# Nanobody mutations against a RelE/ParE family toxin

The nanobody covered a mostly helical surface of its target, a type II toxin-antitoxin system RelE/ParE family toxin from Alphaproteobacteria, and reached a strand near the N-terminus. All structures and binding outcomes here were computational predictions, not experimental measurements.

Target sequence: MTRALKFRPAARRNVKRLAVFLGEAPESIADALIRKLENETDRLRRTPFIGRPLRDTPLREWITRYGRSAYVIRYTVSDKAVTIVRLWHGKENRPR

Starting nanobody: QVQLVESGGGLVQAGGSLRLSCAASGRTISNYSMGWFRQAPGKEREFVAAIKSRDGSTYYADSVKGRFTISRDNAKNTVYLQMNSLKPEDTAVYYCAAMLFSSTDLTEDYFDYWGQGTQVTVSS

Folding the sequences together gives this model.
Amino acid sequence: MTRALKFRPAARRNVKRLAVFLGEAPESIADALIRKLENETDRLRRTPFIGRPLRDTPLREWITRYGRSAYVIRYTVSDKAVTIVRLWHGKENRPR
Amino acid sequence: QVQLVESGGGLVQAGGSLRLSCAASGRTISNYSMGWFRQAPGKEREFVAAIKSRDGSTYYADSVKGRFTISRDNAKNTVYLQMNSLKPEDTAVYYCAAMLFSSTDLTEDYFDYWGQGTQVTVSS
């Protein structure tokens, strides 16, 4: 059975911030990045244990690259869902 | 920013058909999962249909399956809802919505951009 893909409120805010950034980029670059990140979150939905576990938490992280930039996806896994907790551009300060 | 504008609503007799349009501007919607929601007076807004960005998969509320069809025309940056065999209980304001990153959860909380709505009234 395939797990659901969910986003916590903080991750929704992260996505909205990314959307503002993408609105400033050339459309072809923005389209490719959206497709890449959507593919990565879908990959985590299907193969959730590829991200490294974070010590002393139920969280995992998956780092993906697009061009010269890195994007970090922090998430949890249950039997029913993969939940995206944070998503950010690698040059941003890492959430605590 | 994506702006969404619905059109095509109106008054129709039961058993009739309408096609709603949702024109998007500001960005190309081909990367967005798109959905339709509706709200009847005195009721909560409910999911009607969605079309996913990646593979074009479609999803429908049980109450509209077999009668409504969602589709997308990327060249026109527009999403459609073909509504056939309309019933009085389909009377509502219909909203177009867009989701930046797809999720399997199609509740309204996951949709980032919303139109202003178009009224559909189905008379007996």

Numbering is sequential along each chain, with no antibody scheme. All mutations were in the binder's CDR loops, and each design was built on, and compared with, the best design so far.

## Methionine 99 to aspartate

Aspartate at this CDR3 position made binding far less likely, by the model. Methionine had only grazed target Arg12, and the mutant had no reliable pose, leaving the cause unclear.

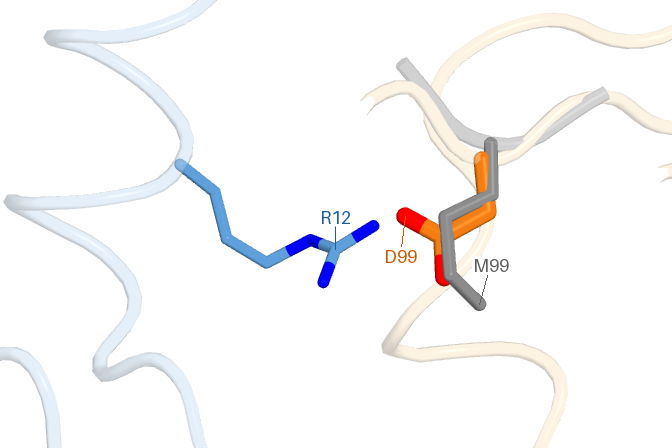
Methionine 99 to aspartate by target Arg12, with the old side chain gray, the new orange and target residues blue. Only one of the repeated predictions is pictured each time, with dashes for its possible hydrogen bonds; the discussion ignores those that don't recur across predictions.

## Phenylalanine 101 to arginine, threonine 104 to phenylalanine

This CDR3 pair was predicted to be far less likely to bind and could not be placed confidently. Binder Phe101 had filled a hydrophobic patch including target Phe7, Val15, Ile34 and Leu37, while binder Thr104 had hydrogen-bonded to the backbone of target Leu5. Either loss could have been responsible.

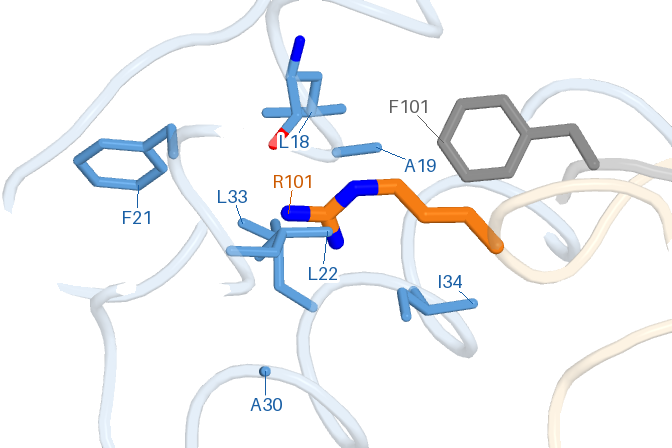
Phenylalanine 101 to arginine, laid onto the earlier pose, near target Leu18, Leu22 and Ile34.

## Threonine 28 to asparagine

The modelled chance of binding hardly moved, and this CDR1 mutation was set aside. Threonine's hydrogen bond to target Glu27, apparently dispensable, gave way to a faint touch on target Asp31.

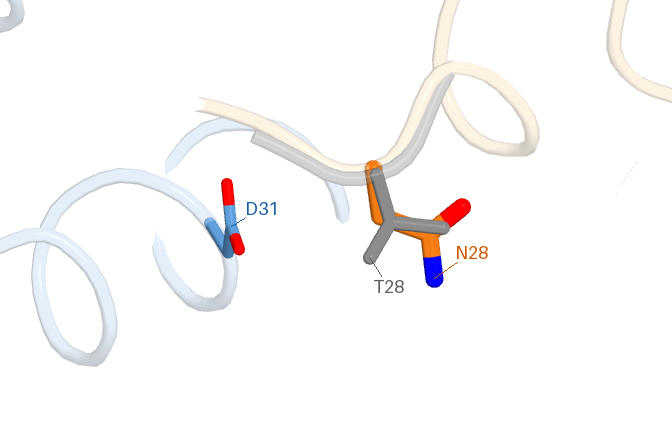
Threonine 28 to asparagine by target Asp31, with the old binder laid onto the new pose.

## Serine 102 to asparagine, tyrosine 113 to leucine

The model found this CDR3 pair less likely to bind and gave no dependable pose. Serine had hydrogen-bonded to target Glu38 through backbone and side chain, whereas tyrosine had only brushed target Ala19. That made serine the likelier, though unproven, cause.

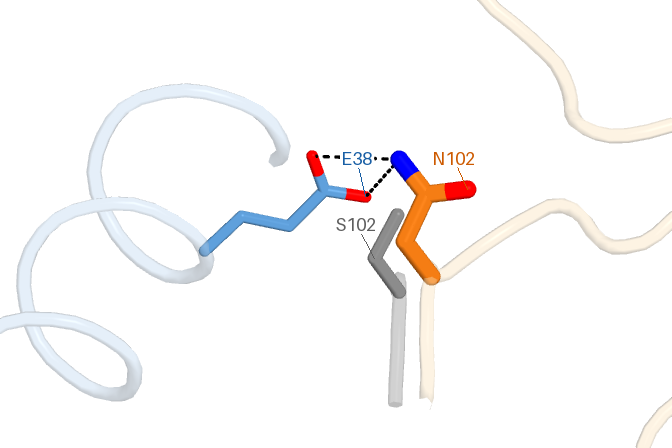
Serine 102 to asparagine by target Glu38.

## Threonine 28 to tyrosine

Tyrosine left binding about as likely as before, by the model, and was not kept. It lay against target Glu27 and Asp31 and bonded to Glu27 through its backbone, suggesting a tolerant position.

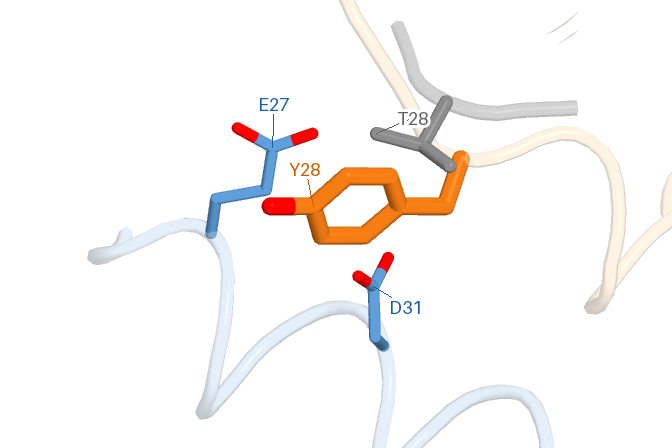
Threonine 28 to tyrosine by target Glu27 and Asp31.

## Asparagine 31 to valine

This CDR1 mutation made the nanobody more likely to bind, by the model, and was carried forward. Valine gave up a hydrogen bond to target Asp31, kept the packing on Asp31 and Ile34, and reached Arg35. A compact nonpolar group probably suited this stretch of helix better than an amide.

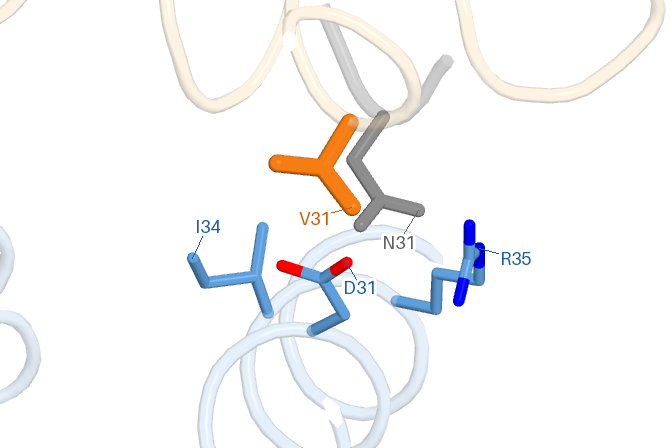
Asparagine 31 to valine by target Asp31, Ile34 and Arg35.

## Valine 31 to serine

With serine, predicted binding became less likely, so valine stayed. The smaller, polar side chain only skimmed the target residues valine had rested on, supporting the idea that packing mattered here.

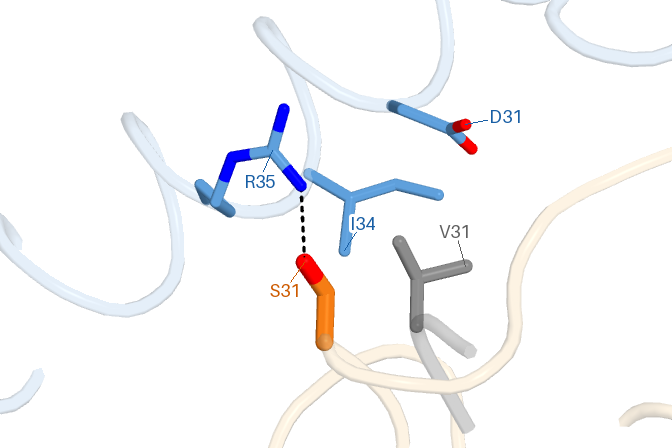
Valine 31 to serine by target Asp31, Ile34 and Arg35.

## Arginine 27 to serine, phenylalanine 101 to glutamine

Together these made binding far less likely in the model, with no trustworthy pose. They removed both a CDR1 salt bridge to target Asp31 and the ring on the hydrophobic patch, so neither could be blamed alone.

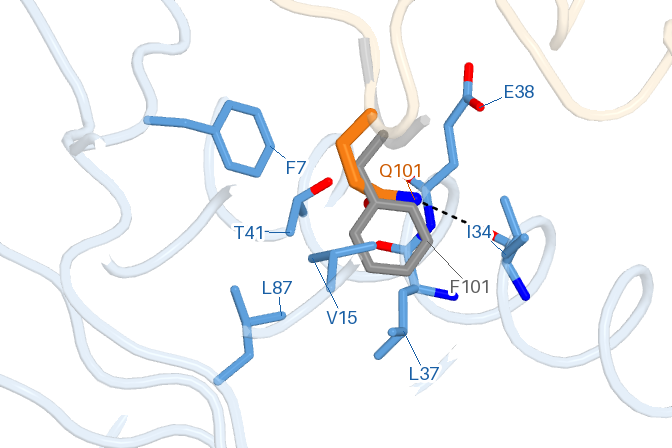
Phenylalanine 101 to glutamine near target Phe7, Val15, Ile34 and Leu37.

## Threonine 28 to asparagine, phenylalanine 101 to leucine

By the model, this design was more likely to bind, and both mutations were kept. Binder Asn28 retained a backbone bond to target Glu27. Leucine still covered target Phe7, Val15, Ile34 and Leu37, trading Leu87 for Glu38, so the patch apparently needed no aromatic ring. Asparagine's earlier neutrality hinted that leucine helped, but leucine was never tried alone.

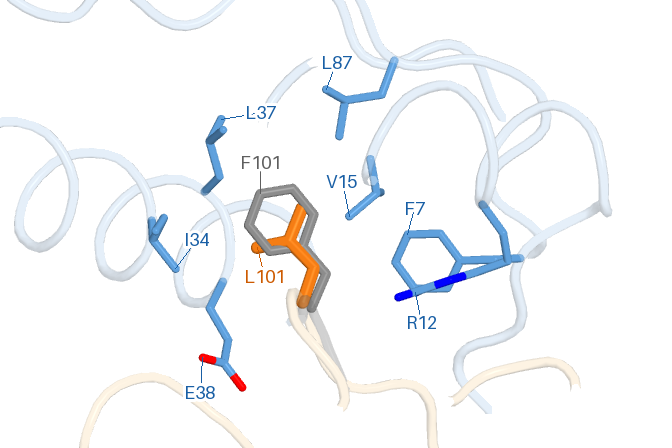
Phenylalanine 101 to leucine among target Phe7, Val15, Ile34, Leu37 and Glu38.

## Threonine 104 to isoleucine

The isoleucine mutant was far less likely to bind, by the model, and was dropped. It still touched target Ala4 but lost threonine's backbone and side-chain hydrogen bonds to the Leu5 backbone. Those bonds probably fastened CDR3 to the target's strand.

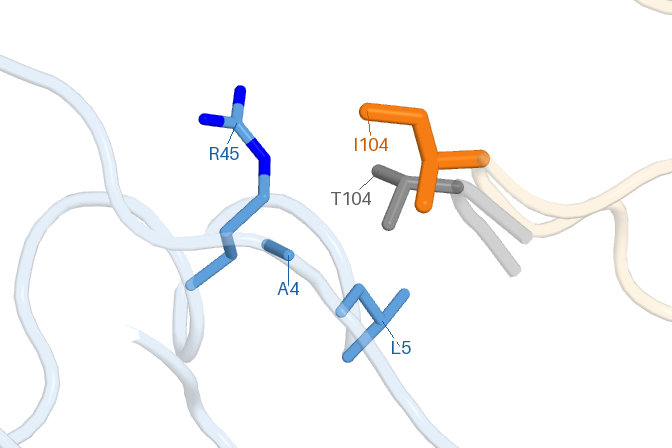
Threonine 104 to isoleucine by target Ala4, Leu5 and Arg45.

## Tyrosine 110 to arginine

The predicted likelihood of binding rose, and this CDR3 mutation joined the best design so far. Tyrosine had packed on target Phe7, while arginine merely grazed target Arg12. The benefit may have been indirect: binder Asp109 gained a salt bridge to Arg12, and binder Met99 settled against it.

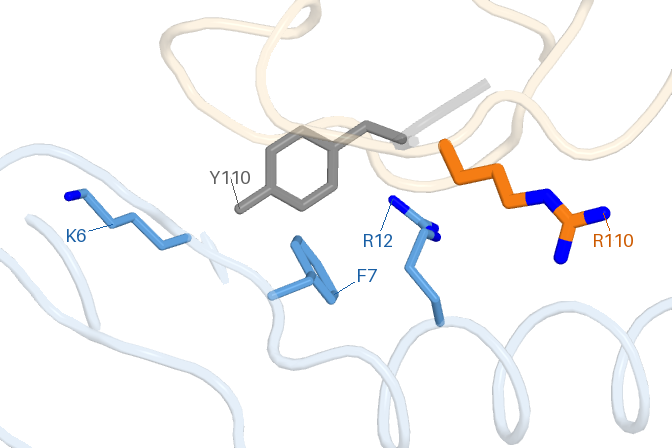
Tyrosine 110 to arginine by target Lys6, Phe7 and Arg12.

## Arginine 54 to glycine

Glycine in CDR2 left the design less likely to bind, by the model, so arginine remained. A hydrogen bond to target Asn39 and a salt bridge to Asp42 disappeared, suggesting that the long, positive side chain suited this acidic end of the helix.

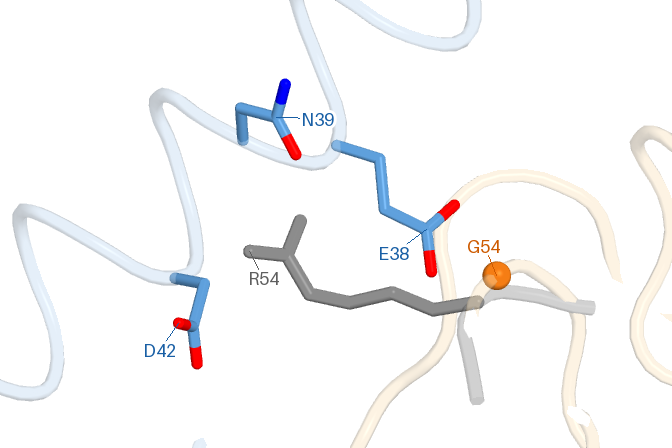
Arginine 54 to glycine by target Glu38, Asn39 and Asp42.

## Threonine 104 to glutamate

The model rated this mutant far less likely to bind, and threonine stayed. Glutamate kept the backbone pairing with target Leu5 but lacked threonine's additional hydrogen bond there. The pose also shifted, costing CDR1 and CDR2 some contacts while adding others around target Gly23.

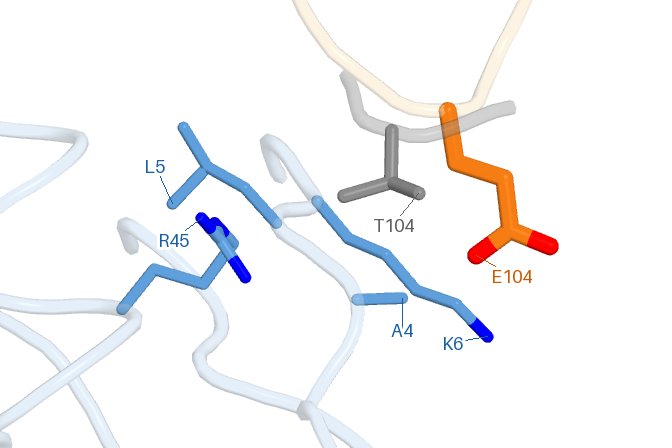
Threonine 104 to glutamate by target Ala4, Leu5, Lys6 and Arg45.

## Threonine 104 to tyrosine, aspartate 112 to proline

Binding was computed to be far less likely with this CDR3 pair. Tyrosine reached target Arg45 and kept the backbone pairing with Leu5, but lost the additional bond. Proline, like aspartate, scarcely touched the target, though it could have bent the loop. Binder residues 99 to 101 lost their contacts with target Arg12, and either mutation might have caused that.

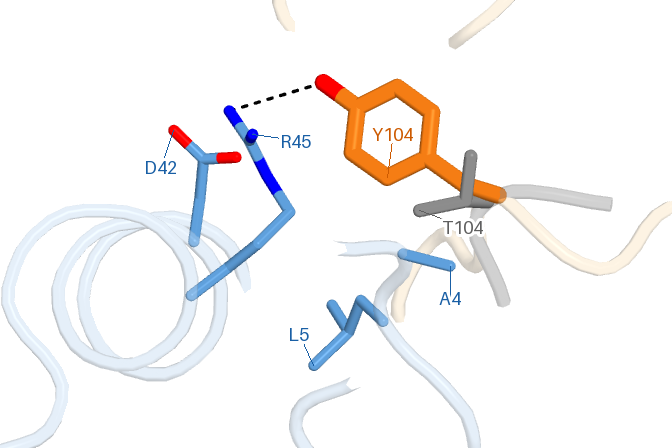
Threonine 104 to tyrosine by target Ala4, Leu5, Asp42 and Arg45.

## Leucine 106 to phenylalanine

This CDR3 mutant was less likely to bind, by the model, and was not adopted. Neither side chain held a steady contact with the target, so direct contacts did not explain the result.

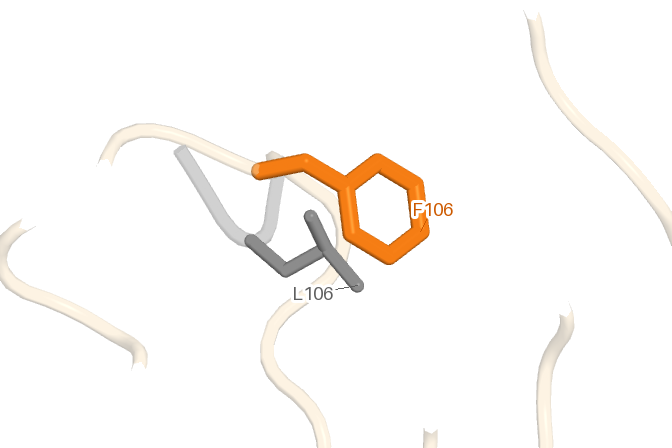
Leucine 106 to phenylalanine, with no target residue close enough to draw.

## Arginine 27 to tyrosine

Tyrosine made binding far less likely in the prediction, and arginine was retained. Salt bridges to target Glu27 and Asp31 vanished with no lasting replacement. This acidic spot probably favored a positive partner.

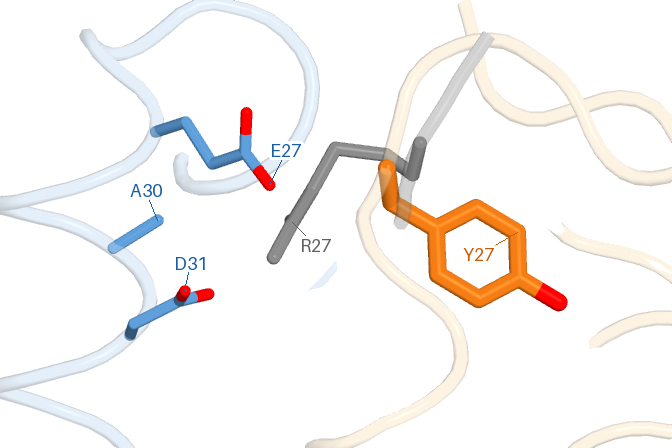
Arginine 27 to tyrosine by target Glu27, Ala30 and Asp31.

## Leucine 101 to tryptophan

By the model, the tryptophan mutant was far less likely to bind, so leucine stayed. The larger ring added contacts with target Thr41 and Leu87, but binder residues 99 to 101 lost their hold on target Arg12. Its bulk may have displaced the loop.

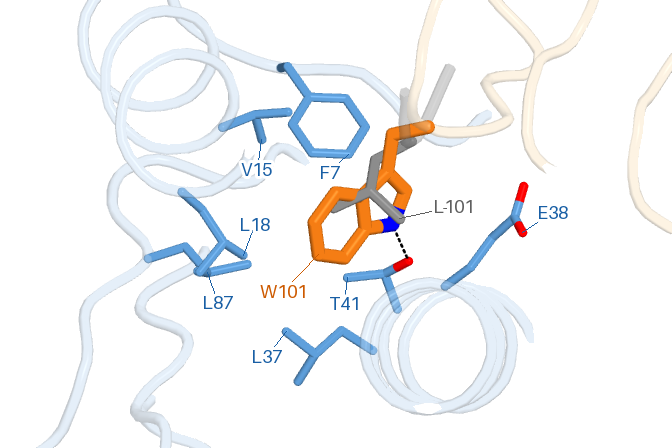
Leucine 101 to tryptophan among target Phe7, Val15, Leu37, Thr41 and Leu87.

## Valine 31 to lysine

The modelled chance of binding fell sharply with lysine, which was discarded. It still touched target Asp31 but lost valine's packing on Ile34 and Arg35, and its positive charge sat near Arg35, where repulsion was plausible.

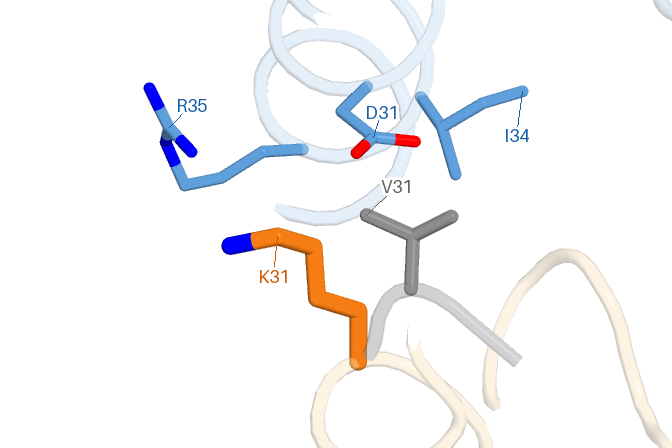
Valine 31 to lysine by target Asp31, Ile34 and Arg35.

## Isoleucine 29 to leucine, lysine 52 to leucine, threonine 104 to glutamate, leucine 106 to phenylalanine

This combination was more likely to bind, by the model, and all four mutations were kept. Binder positions 29, 52 and 106 made no steady target contact before or after. Glutamate now preserved both kinds of hydrogen bond to target Leu5, and in a shifted pose binder Gln1 and Arg27 bonded to the backbone of target Gly23. Binder Glu104 and Phe106 had each been unfavorable alone, so the gain seemed to depend on context, and no single mutation could be credited.

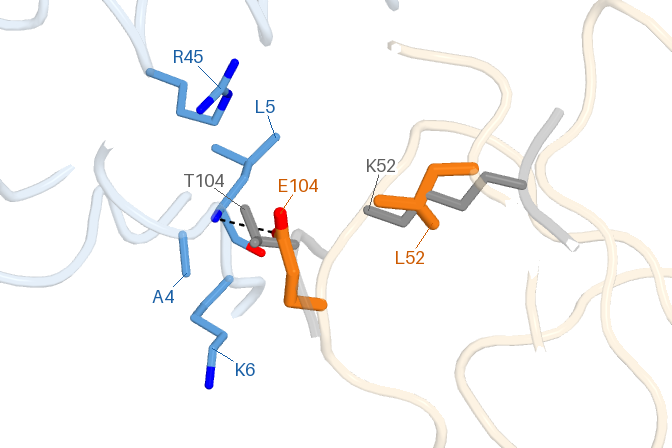
Threonine 104 to glutamate and lysine 52 to leucine, with target Ala4, Leu5, Lys6 and Arg45.

## The resulting design

That last design was the best overall, with a confidently predicted interface, and was far more likely to bind than the start, by the model. It carried Asn28, Leu29, Val31, Leu52, Leu101, Glu104, Phe106 and Arg110.

Final sequence: QVQLVESGGGLVQAGGSLRLSCAASGRNLSVYSMGWFRQAPGKEREFVAAILSRDGSTYYADSVKGRFTISRDNAKNTVYLQMNSLKPEDTAVYYCAAMLLSSEDFTEDRFDYWGQGTQVTVSS

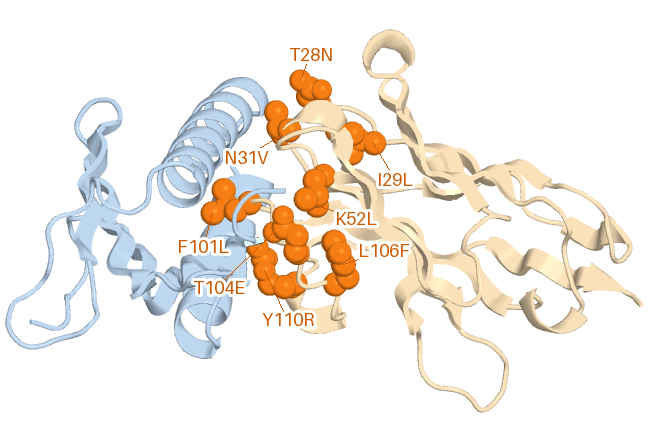
The final complex, target pale blue and binder pale orange, with side chains that differ from the start as orange spheres.

## What the target wants from a binder

The predictions favored a hydrophobic center, with binder Leu100 against target Val15, Leu18, Leu22 and Ile34, and leucine or phenylalanine at binder 101 against target Phe7 and Leu37. Valine suited binder 31, beside target Ile34 and Arg35.

Around that center, they favored arginine at binder 27 and 54, facing the target's acidic residues, and at 110. Binder Ser102 bonded to target Glu38, and CDR3 aspartates paired with target Arg12 and Lys16. Binder 104 did best when it kept its full hydrogen bonding to the target Leu5 backbone, as threonine did and glutamate did only alongside other mutations. Binder 28 was tolerant.

The predictions argued against serine or lysine at binder 31, aspartate at 99, tryptophan at 101 and isoleucine at 104. Polar residues at 101 also fared badly, though they were only tried with a second mutation.